Side-chain recognition between a minibinder and an IrrE N-terminal-like domain

The target is an IrrE N-terminal-like domain-containing protein from Desulfovibrionales.

Target sequence: MCVFCEKILFLITGDVTMPRMLDGEIPKNFVRNKATEVRKKYFKDYRSPQDAFDAIFCEFNGSVEYVEGDDREETLRVYPNSFVIFLPLSSSKARDNFTVAHELGHFFLHTEDKGDEILRFTRRGSNRREWEANWFAAELLMPEREFKKAVLELGCDEIELASKFDVSVAAASVRLSSLGLC

Starting minibinder sequence: GPPPDSDEEERNRLWKIEMFDEQGEPFYLAIRPREGIRVSGPPSPAMLAAIREALRLYFDPESAERLFRNLLAQ

Here is the predicted structure of the unmutated complex.
């Protein structure tokens, strides 16, 4: 059960209801708003994604475990009071940043209504939920307003944009395309 | 496959939301953002406020306000 999601919903709906999408799919605007709220709370005073991730991990008893990529099927495991993100061995901190943000998307968006169960996420998850997690990660690491401002300042320079936001060049390129820039 | 992340596709599909009224009974919203909103029964003032906040939670500000005005006009 996602404590952060419950707190946000309670503040919005008060004592009448906690709204729930019946089809299980989440509107893109909700994903964007959720990422924005997480960013406001944890990225406010930090200059690197790792520092913000550490703050989130501290609050939710999260951790990262590195596993051999050949047999890595499970990517995230959520316990009632903790979680573990499983990362492949990697040579790039920038790729790890997006992968962690993606799994945090599953943690914040896809763990509602699961009480005391252990939830396991794998590489074979639903296409829609994977897109929702990607939308979350993109907004968390490359917020639309800040990214557009950076494009105005740096131009369509994928390498400089990737460096500014601590993501891979591929991730910055996808963000440019998804926002309709360049 | 192509991602279903088009704003146009999001505005053309049916979204179904479950809420609960002051008695704990289910209350349903059926929303096609481009067309409007239907609700499962007459909402109380508290439910109207909760519906407005739910719309703001899920949809962009322009769509949320339009949907709420659509509901009030019914």
């Amino acid at each position: 059960m996602c404590v952060f999601c419950e707190k946000i919903l309670f503040l919005i709906t008060g004592d009448v209801t906690m709204p729930r999408m019946l089809d299980g799919e989440i509107p893109k605007n909700f994903v964007r708003n959720k990422a924005t709220e997480v960013r406001k709370k944890y990225f406010k005073d930090y200059r690197s994604p790792q520092d913000a991730f550490d703050a989130i991990f501290c609050e939710f008893n999260g951790s990262v475990e590195y596993v051999e990529g050949d047999d890595r099927e499970e990517t995230l495991r959520v316990y009632p009071n903790s979680f573990v993100i499983f990362l492949p061995l990697s040579s790039s901190k920038a790729r790890d940043n997006f992968t962690v943000a993606h799994e945090l998307g599953h943690f914040f968006l896809h763990t509602e209504d699961k009480g005391d169960e252990i939830l396991r996420f794998t590489r074979r998850g639903s296409n829609r939920r994977e897109w929702e997690a990607n939308w979350f990660a993109a907004e968390l690491l490359m917020p639309e307003r800040e990214f557009k401002k950076a494009v105005l300042e740096l131009g369509c320079d994928e390498i400089e944009l990737a460096s500014k936001f601590d993501v891979s060049v591929a991730a910055a390129s996808v963000r440019l395309s998804s926002l309709g820039l360049c | 496959g192509p991602p279903p992340d088009s704003d146009e596709e999001e505005r053309n599909r049916l979204w179904k939301i479950e809420m609960f009224d002051e008695q704990g009974e289910p209350f349903y919203l059926a929303i096609r953002p481009r067309e409007g909103i239907r609700v499962s029964g007459p909402p109380s003032p508290a439910m109207l406020a909760a519906i407005r906040e739910a719309l703001r939670l899920y949809f962009d500000p322009e769509s949320a306000e339009r949907l709420f005005r659509n509901l009030l006009a019914q």

All structures and binding effects described here are predicted by computation, and none is measured.

The first mutant carries G1N, and its computed binding to the target is essentially unaltered. Gly1, at the tip of the binder's N-terminal loop, only grazes the target's Trp131, and asparagine in its place finds no lasting partner. Chain ends are often mobile, so there is probably little here to gain or lose. The starting sequence remains the working design, the best so far and the one on which the next edit is made.

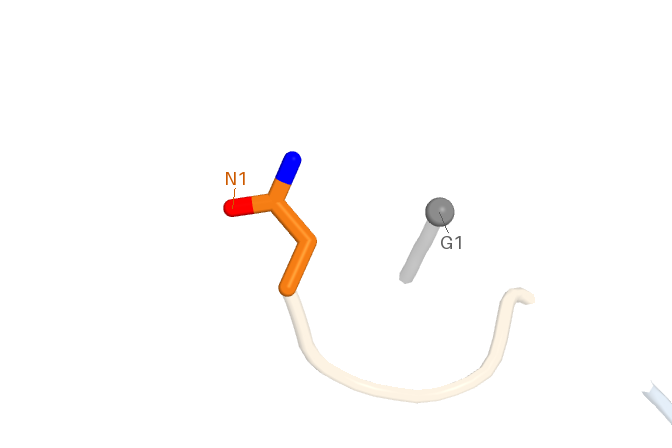
G1N, with the old binder laid onto the new pose and no target residue near enough to draw; close-ups show the old side chain in gray, the new one in orange and target residues in blue. Each close-up shows one of several predicted models, with close polar atoms joined by dashes; some don't hold up in repeat predictions, and the text doesn't count them.

The Y28V mutant is expected to be less able to bind the target. Tyr28, on the binder's second strand, lies against the target's Leu22, and valine still touches that residue. The difference may lie in the quality of the contact, since a broad aromatic ring can cover more of a leucine than a short, branched side chain can. Tyrosine stays.

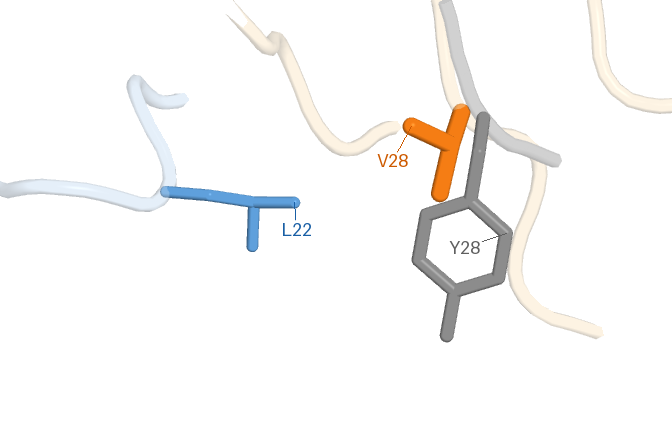
Y28V beside the target's Leu22.

For A46Y, the prediction is binding about level with the working design. Ala46, in the binder's second helix, brushes the target's Val16, whereas the much larger tyrosine settles against nothing on the target. Elsewhere, the binder's Asp5 gains a salt bridge to target Lys28 and its Phe20 comes to rest on target Thr17, with no net benefit. The position appears to have room for a ring but no use for one, and the edit is set aside.

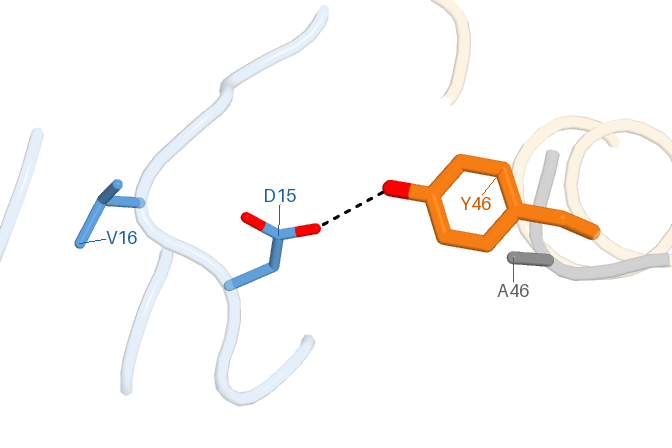
A46Y with the target's Asp15 and Val16.

Against the working design, A50S is predicted to leave binding much as it is. One helical turn farther along, the binder's Ala50 sets its methyl group against the target's Val16. The more polar serine gives up that contact, while the binder's Phe20 again meets target Thr17. Either the alanine contributes little or the new packing makes up for it. Ala50 is retained.

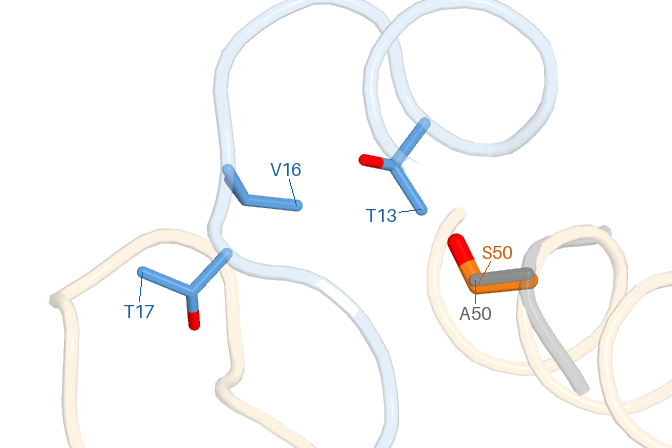
A50S with the target's Thr13, Val16 and Thr17.

Computed binding is weaker for F59Y. Phe59, in the loop after the binder's second helix, packs against the target's Pro27 and hydrogen-bonds through its backbone to target Asn29. Tyrosine preserves the hydrogen bond but loses the packing. Proline rings make good partners for aromatic faces, and the added hydroxyl, which needs space and a polar partner, may draw the ring out of position. Phenylalanine stays.

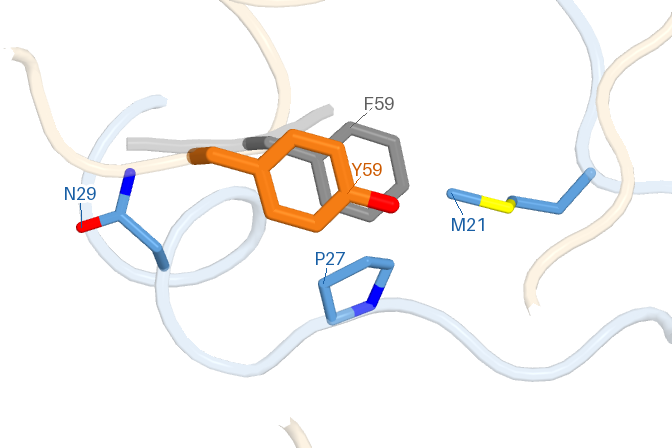
F59Y with the target's Met21, Pro27 and Asn29.

The L57D mutant is expected to be far less able to bind. Leu57, in the binder's second helix, rests on the target's Phe30. With aspartate there, the complex cannot be modelled with confidence, so no new contacts can be described. A likely cause is that the edit removes a hydrophobic contact and puts a carboxylate against a nonpolar surface, where nothing repays the cost of stripping away its water. The edit is discarded.

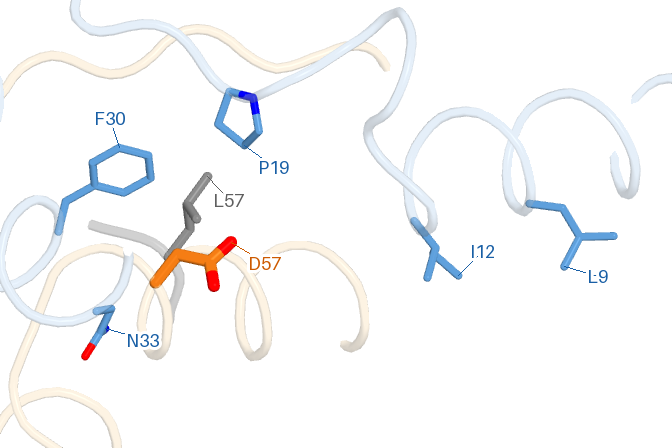
L57D with the target's Leu9, Ile12, Pro19, Phe30 and Asn33.

For R13N, the prediction is binding greatly weakened relative to the working design. Arg13, in the loop before the binder's first strand, forms a salt bridge with the target's Glu25, although it also lies near the like charge of target Arg128. The asparagine mutant yields no reliable bound structure. Asparagine is short and neutral, and the result suggests that reaching Glu25 with a positive charge matters more than relieving any repulsion from Arg128. Arginine is kept.

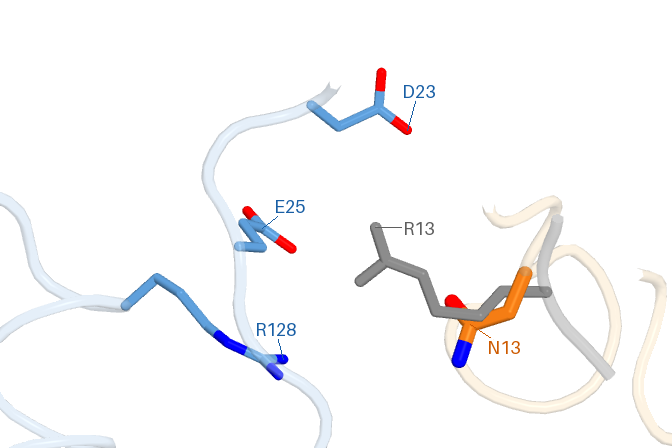
R13N laid onto the earlier design's pose, with the target's Asp23, Glu25 and Arg128.

Compared with the working design, L57I is predicted to bind about equally well. Isoleucine takes over leucine's packing against the target's Phe30 and adds a backbone hydrogen bond to target Asn33, without a discernible advantage. Read alongside L57D, this suggests that the position needs aliphatic bulk but is forgiving about where the side chain branches. Leu57 remains.

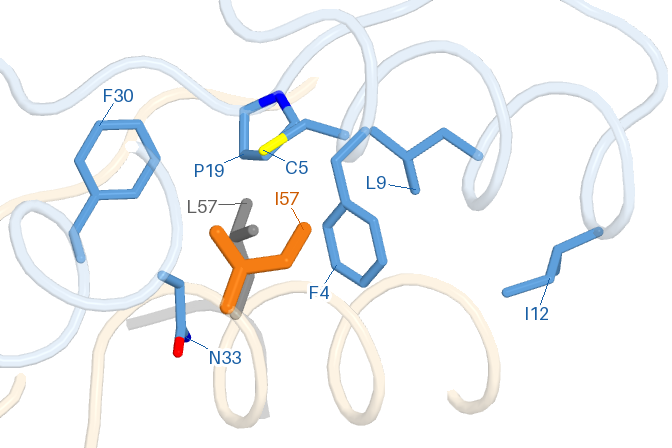
L57I with target residues including Ile12, Pro19, Phe30 and Asn33.

Computed binding is much weaker for K16F. Lys16, on the binder's first strand, forms a backbone-to-backbone hydrogen bond with the target's Leu22 and also packs against that residue. No trustworthy pose emerges with phenylalanine. Since the hydrogen bond belongs to the main chain, it does not by itself explain a need for lysine. The side chain's flexibility may matter, or its charge, given that the target's Asp23 is nearby, though no salt bridge to it is seen. The edit is dropped.

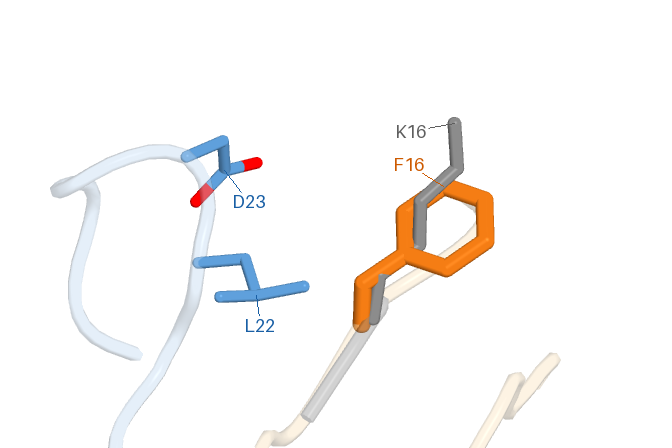
K16F with the target's Leu22 and Asp23.

The E10D mutant is expected to be better able to bind the target. Glu10, in the binder's first helix, hydrogen-bonds to the backbone of target Lys28 and forms a salt bridge with target Arg128. Aspartate, shorter by a methylene, keeps both interactions and also packs against target Pro27. Nearby, the binder's Asp7 gains a salt bridge to target Arg32, while its Pro4 leaves target Trp131. The shorter side chain plausibly holds the same charge in place with less freedom to lose, and seats the helix a little differently. E10D is carried forward into the working design.

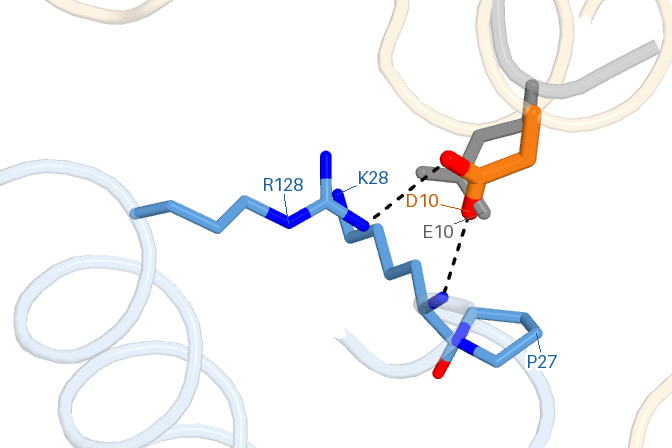
E10D with the target's Pro27, Lys28 and Arg128.

For K16L, the prediction is binding far below that of the new working design. Leucine might seem a natural partner for the target's Leu22, against which the binder's Lys16 packs, yet the mutant cannot be placed on the target with confidence. An aromatic and an aliphatic replacement have now fared alike, so ring bulk alone is an unlikely explanation. Both lack lysine's positive charge and its slender, unbranched chain, and these mutants cannot separate the two properties. Lys16 stays.

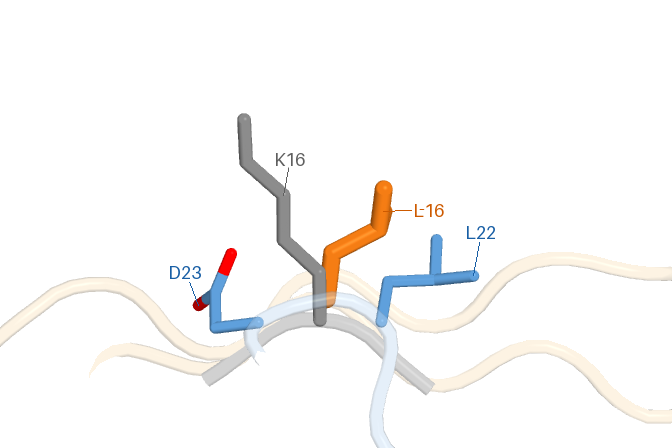
K16L laid onto the earlier design's pose, with the target's Leu22 and Asp23.

Against the working design, P3D is predicted to make a poorer binder. Pro3, in the binder's N-terminal loop, lies against the target's Trp131, while aspartate holds no steady contact with the target. Proline offers a nonpolar ring to the indole and stiffens the loop around it. A small, well-hydrated acid does neither, which probably accounts for the loss. Proline is retained.

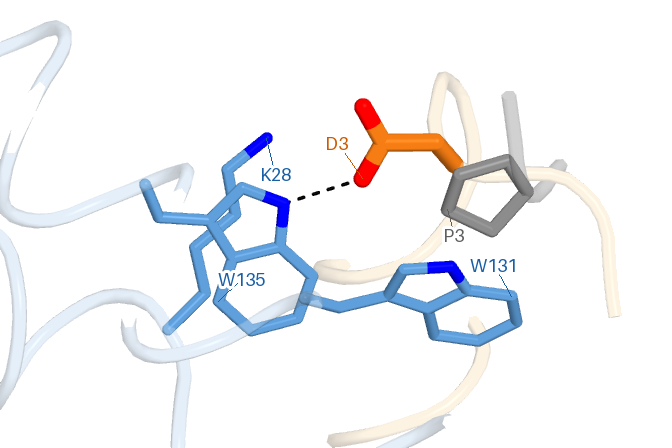
P3D with the target's Lys28, Trp131 and Trp135.

Computed binding is much weaker for E18W. Glu18, on the binder's first strand, pairs with the target's Arg20 through both a main-chain hydrogen bond and a salt bridge, and it packs against target Leu22. The tryptophan mutant has no dependable bound model. The edit removes a charge and adds considerable bulk at once, so the salt bridge cannot be assumed to be the cause. A large, rigid indole may simply fit badly beside Arg20 and Leu22 and disturb the backbone pairing. The working design is unchanged.

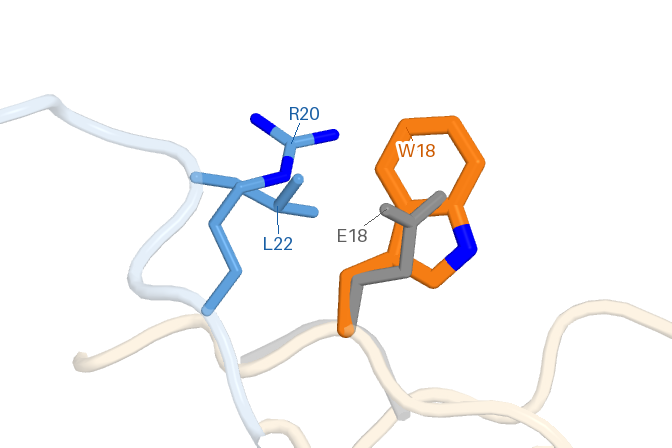
E18W laid onto the earlier design's pose, with the target's Arg20 and Leu22.

The R13Y mutant is expected to be far less able to bind. Tyrosine has much more reach than the asparagine tried earlier at this binder position, but again the pose is too uncertain to interpret. Neither replacement can reproduce the salt bridge from Arg13 to the target's Glu25. That shared deficit points to the positive charge as the important feature, with size and polarity insufficient on their own. Arg13 is kept.

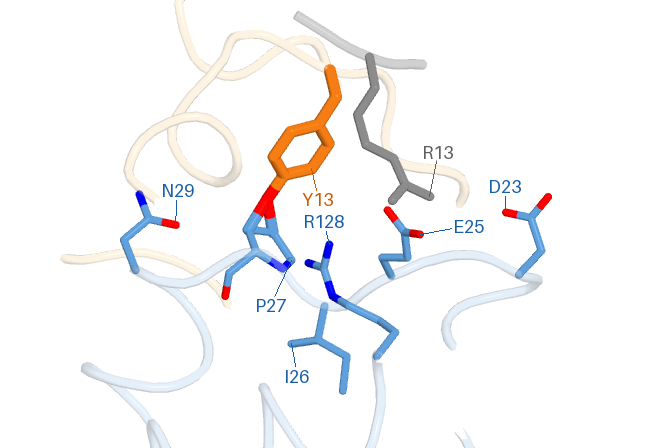
R13Y with target residues including Glu25, Pro27 and Arg128.

For D10Q, the prediction is binding greatly weakened relative to the working design. Glutamine still hydrogen-bonds to the backbone of target Lys28, but loses aspartate's salt bridge to target Arg128 and its packing on target Pro27. The neighbouring contacts also shift. The binder's Ser6 leaves target Trp135 and its Asp7 parts from target Arg32, while its Pro4 settles on target Trp131 and Trp135 and its Asp5 pairs with Arg128. These gains evidently do not compensate. Glutamine is about as long as the original glutamate, so the series suggests that negative charge is the main requirement here and shorter length a refinement. Asp10 stays.

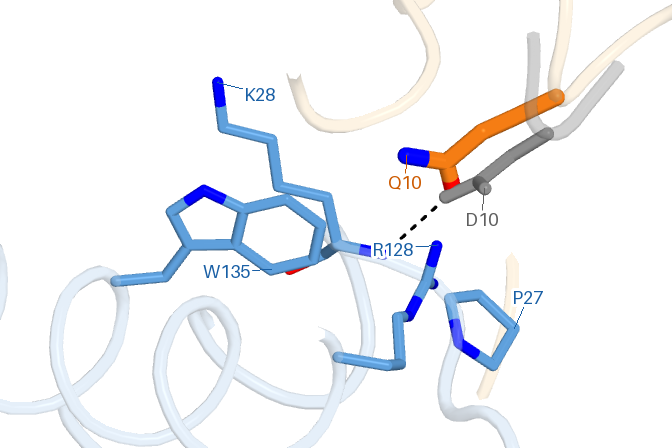
D10Q with the target's Pro27, Lys28, Arg128 and Trp135.

Compared with the working design, W15Y is predicted to bind less well. Trp15, on the binder's first strand, spreads across the target's Met21, Glu25, Ile26 and Pro27. Tyrosine loses Ile26 but keeps the others, and it both packs against and hydrogen-bonds to target Arg128. In the binder's first helix, Asp7 switches its salt bridge from target Arg32 to target Lys28, Glu9 meets target Trp131, and Asp10 packs against Lys28. Despite the added contacts, the indole's broad coverage appears to be worth more, although the shift in the helix may also contribute. Tryptophan is retained.

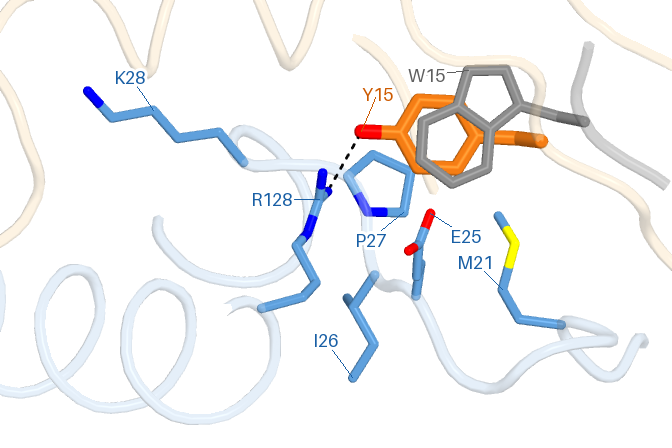
W15Y with the target's Met21, Glu25, Ile26, Pro27, Lys28 and Arg128.

Computed binding is tighter for E35D. The position lies on the binder's third strand, and neither glutamate nor aspartate makes a persistent contact with the target, so the contacts do not explain the gain. An indirect effect on the binder's own conformation is possible but unproven. E35D joins E10D in the working design.

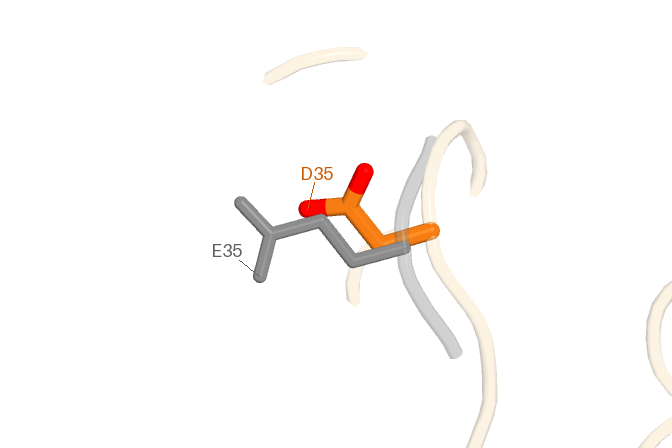
E35D, with no target residue near enough to draw.

The E18L mutant is expected to be about as able to bind as this working design. Leucine keeps the backbone hydrogen bond to target Arg20 and the packing on target Leu22. It gives up the salt bridge to Arg20, while the binder's Glu22 gains a contact with target Val16. The salt bridge therefore seems dispensable, which makes bulk or shape the likelier reason for the result with E18W. With no advantage from leucine, Glu18 remains.

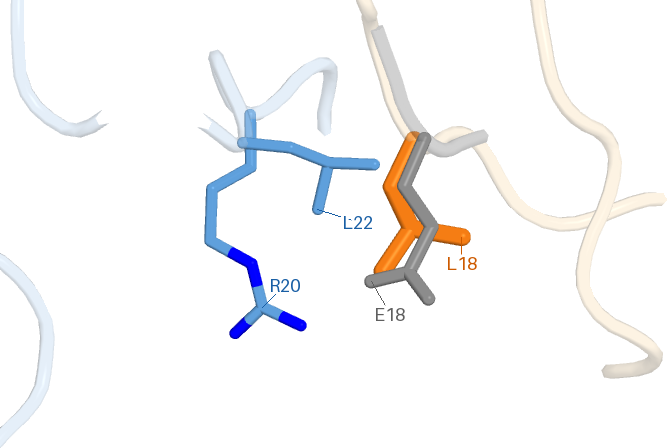
E18L with the target's Arg20 and Leu22.

The best design overall carries E10D/E35D. It is predicted to bind far better than the starting minibinder, and its interface is modelled with confidence.

Final sequence: GPPPDSDEEDRNRLWKIEMFDEQGEPFYLAIRPRDGIRVSGPPSPAMLAAIREALRLYFDPESAERLFRNLLAQ

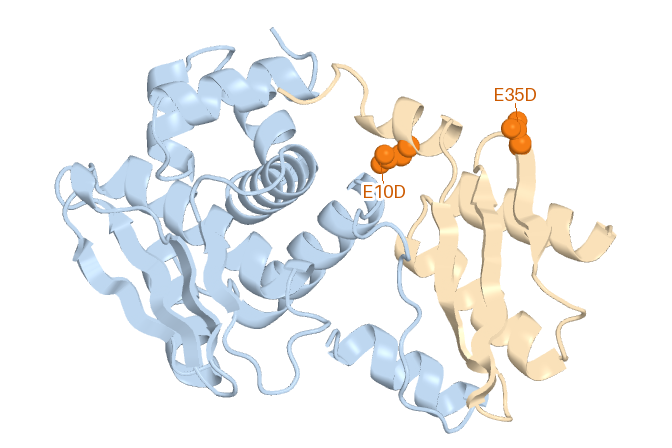
The whole final complex, with the target in pale blue, the binder in pale orange and the side chains that differ from the start as orange spheres.

The predictions favor a binder that lays a strand along the target's loop at Arg20 and Leu22 and covers the nonpolar surface around it. On that strand they favor tryptophan at binder position 15, spanning target Met21 through Pro27, and lysine at 16. Position 18 accepts glutamate or leucine. Hydrophobic support comes from the binder's Tyr28 on target Leu22, leucine or isoleucine at 57 on target Phe30, Phe59 on target Pro27 and Pro3 on target Trp131. The binder's Ile17, Met19, Ala54 and Tyr58 also gather around target Pro19, but their preferences are untested.

Among the charges, the predictions favor an acid at binder position 10, preferably aspartate, facing target Arg128 and the backbone of Lys28, together with arginine at 13 for target Glu25. Aspartate is also preferred at 35, for reasons the interface does not reveal, while positions 1, 46 and 50 tolerate the edits tried. The computed results argue against neutral residues at 10 or 13, hydrophobic replacements at 16, tryptophan at 18, acids at 3 or 57, smaller side chains at 15 or 28, and a hydroxyl on the ring at 59.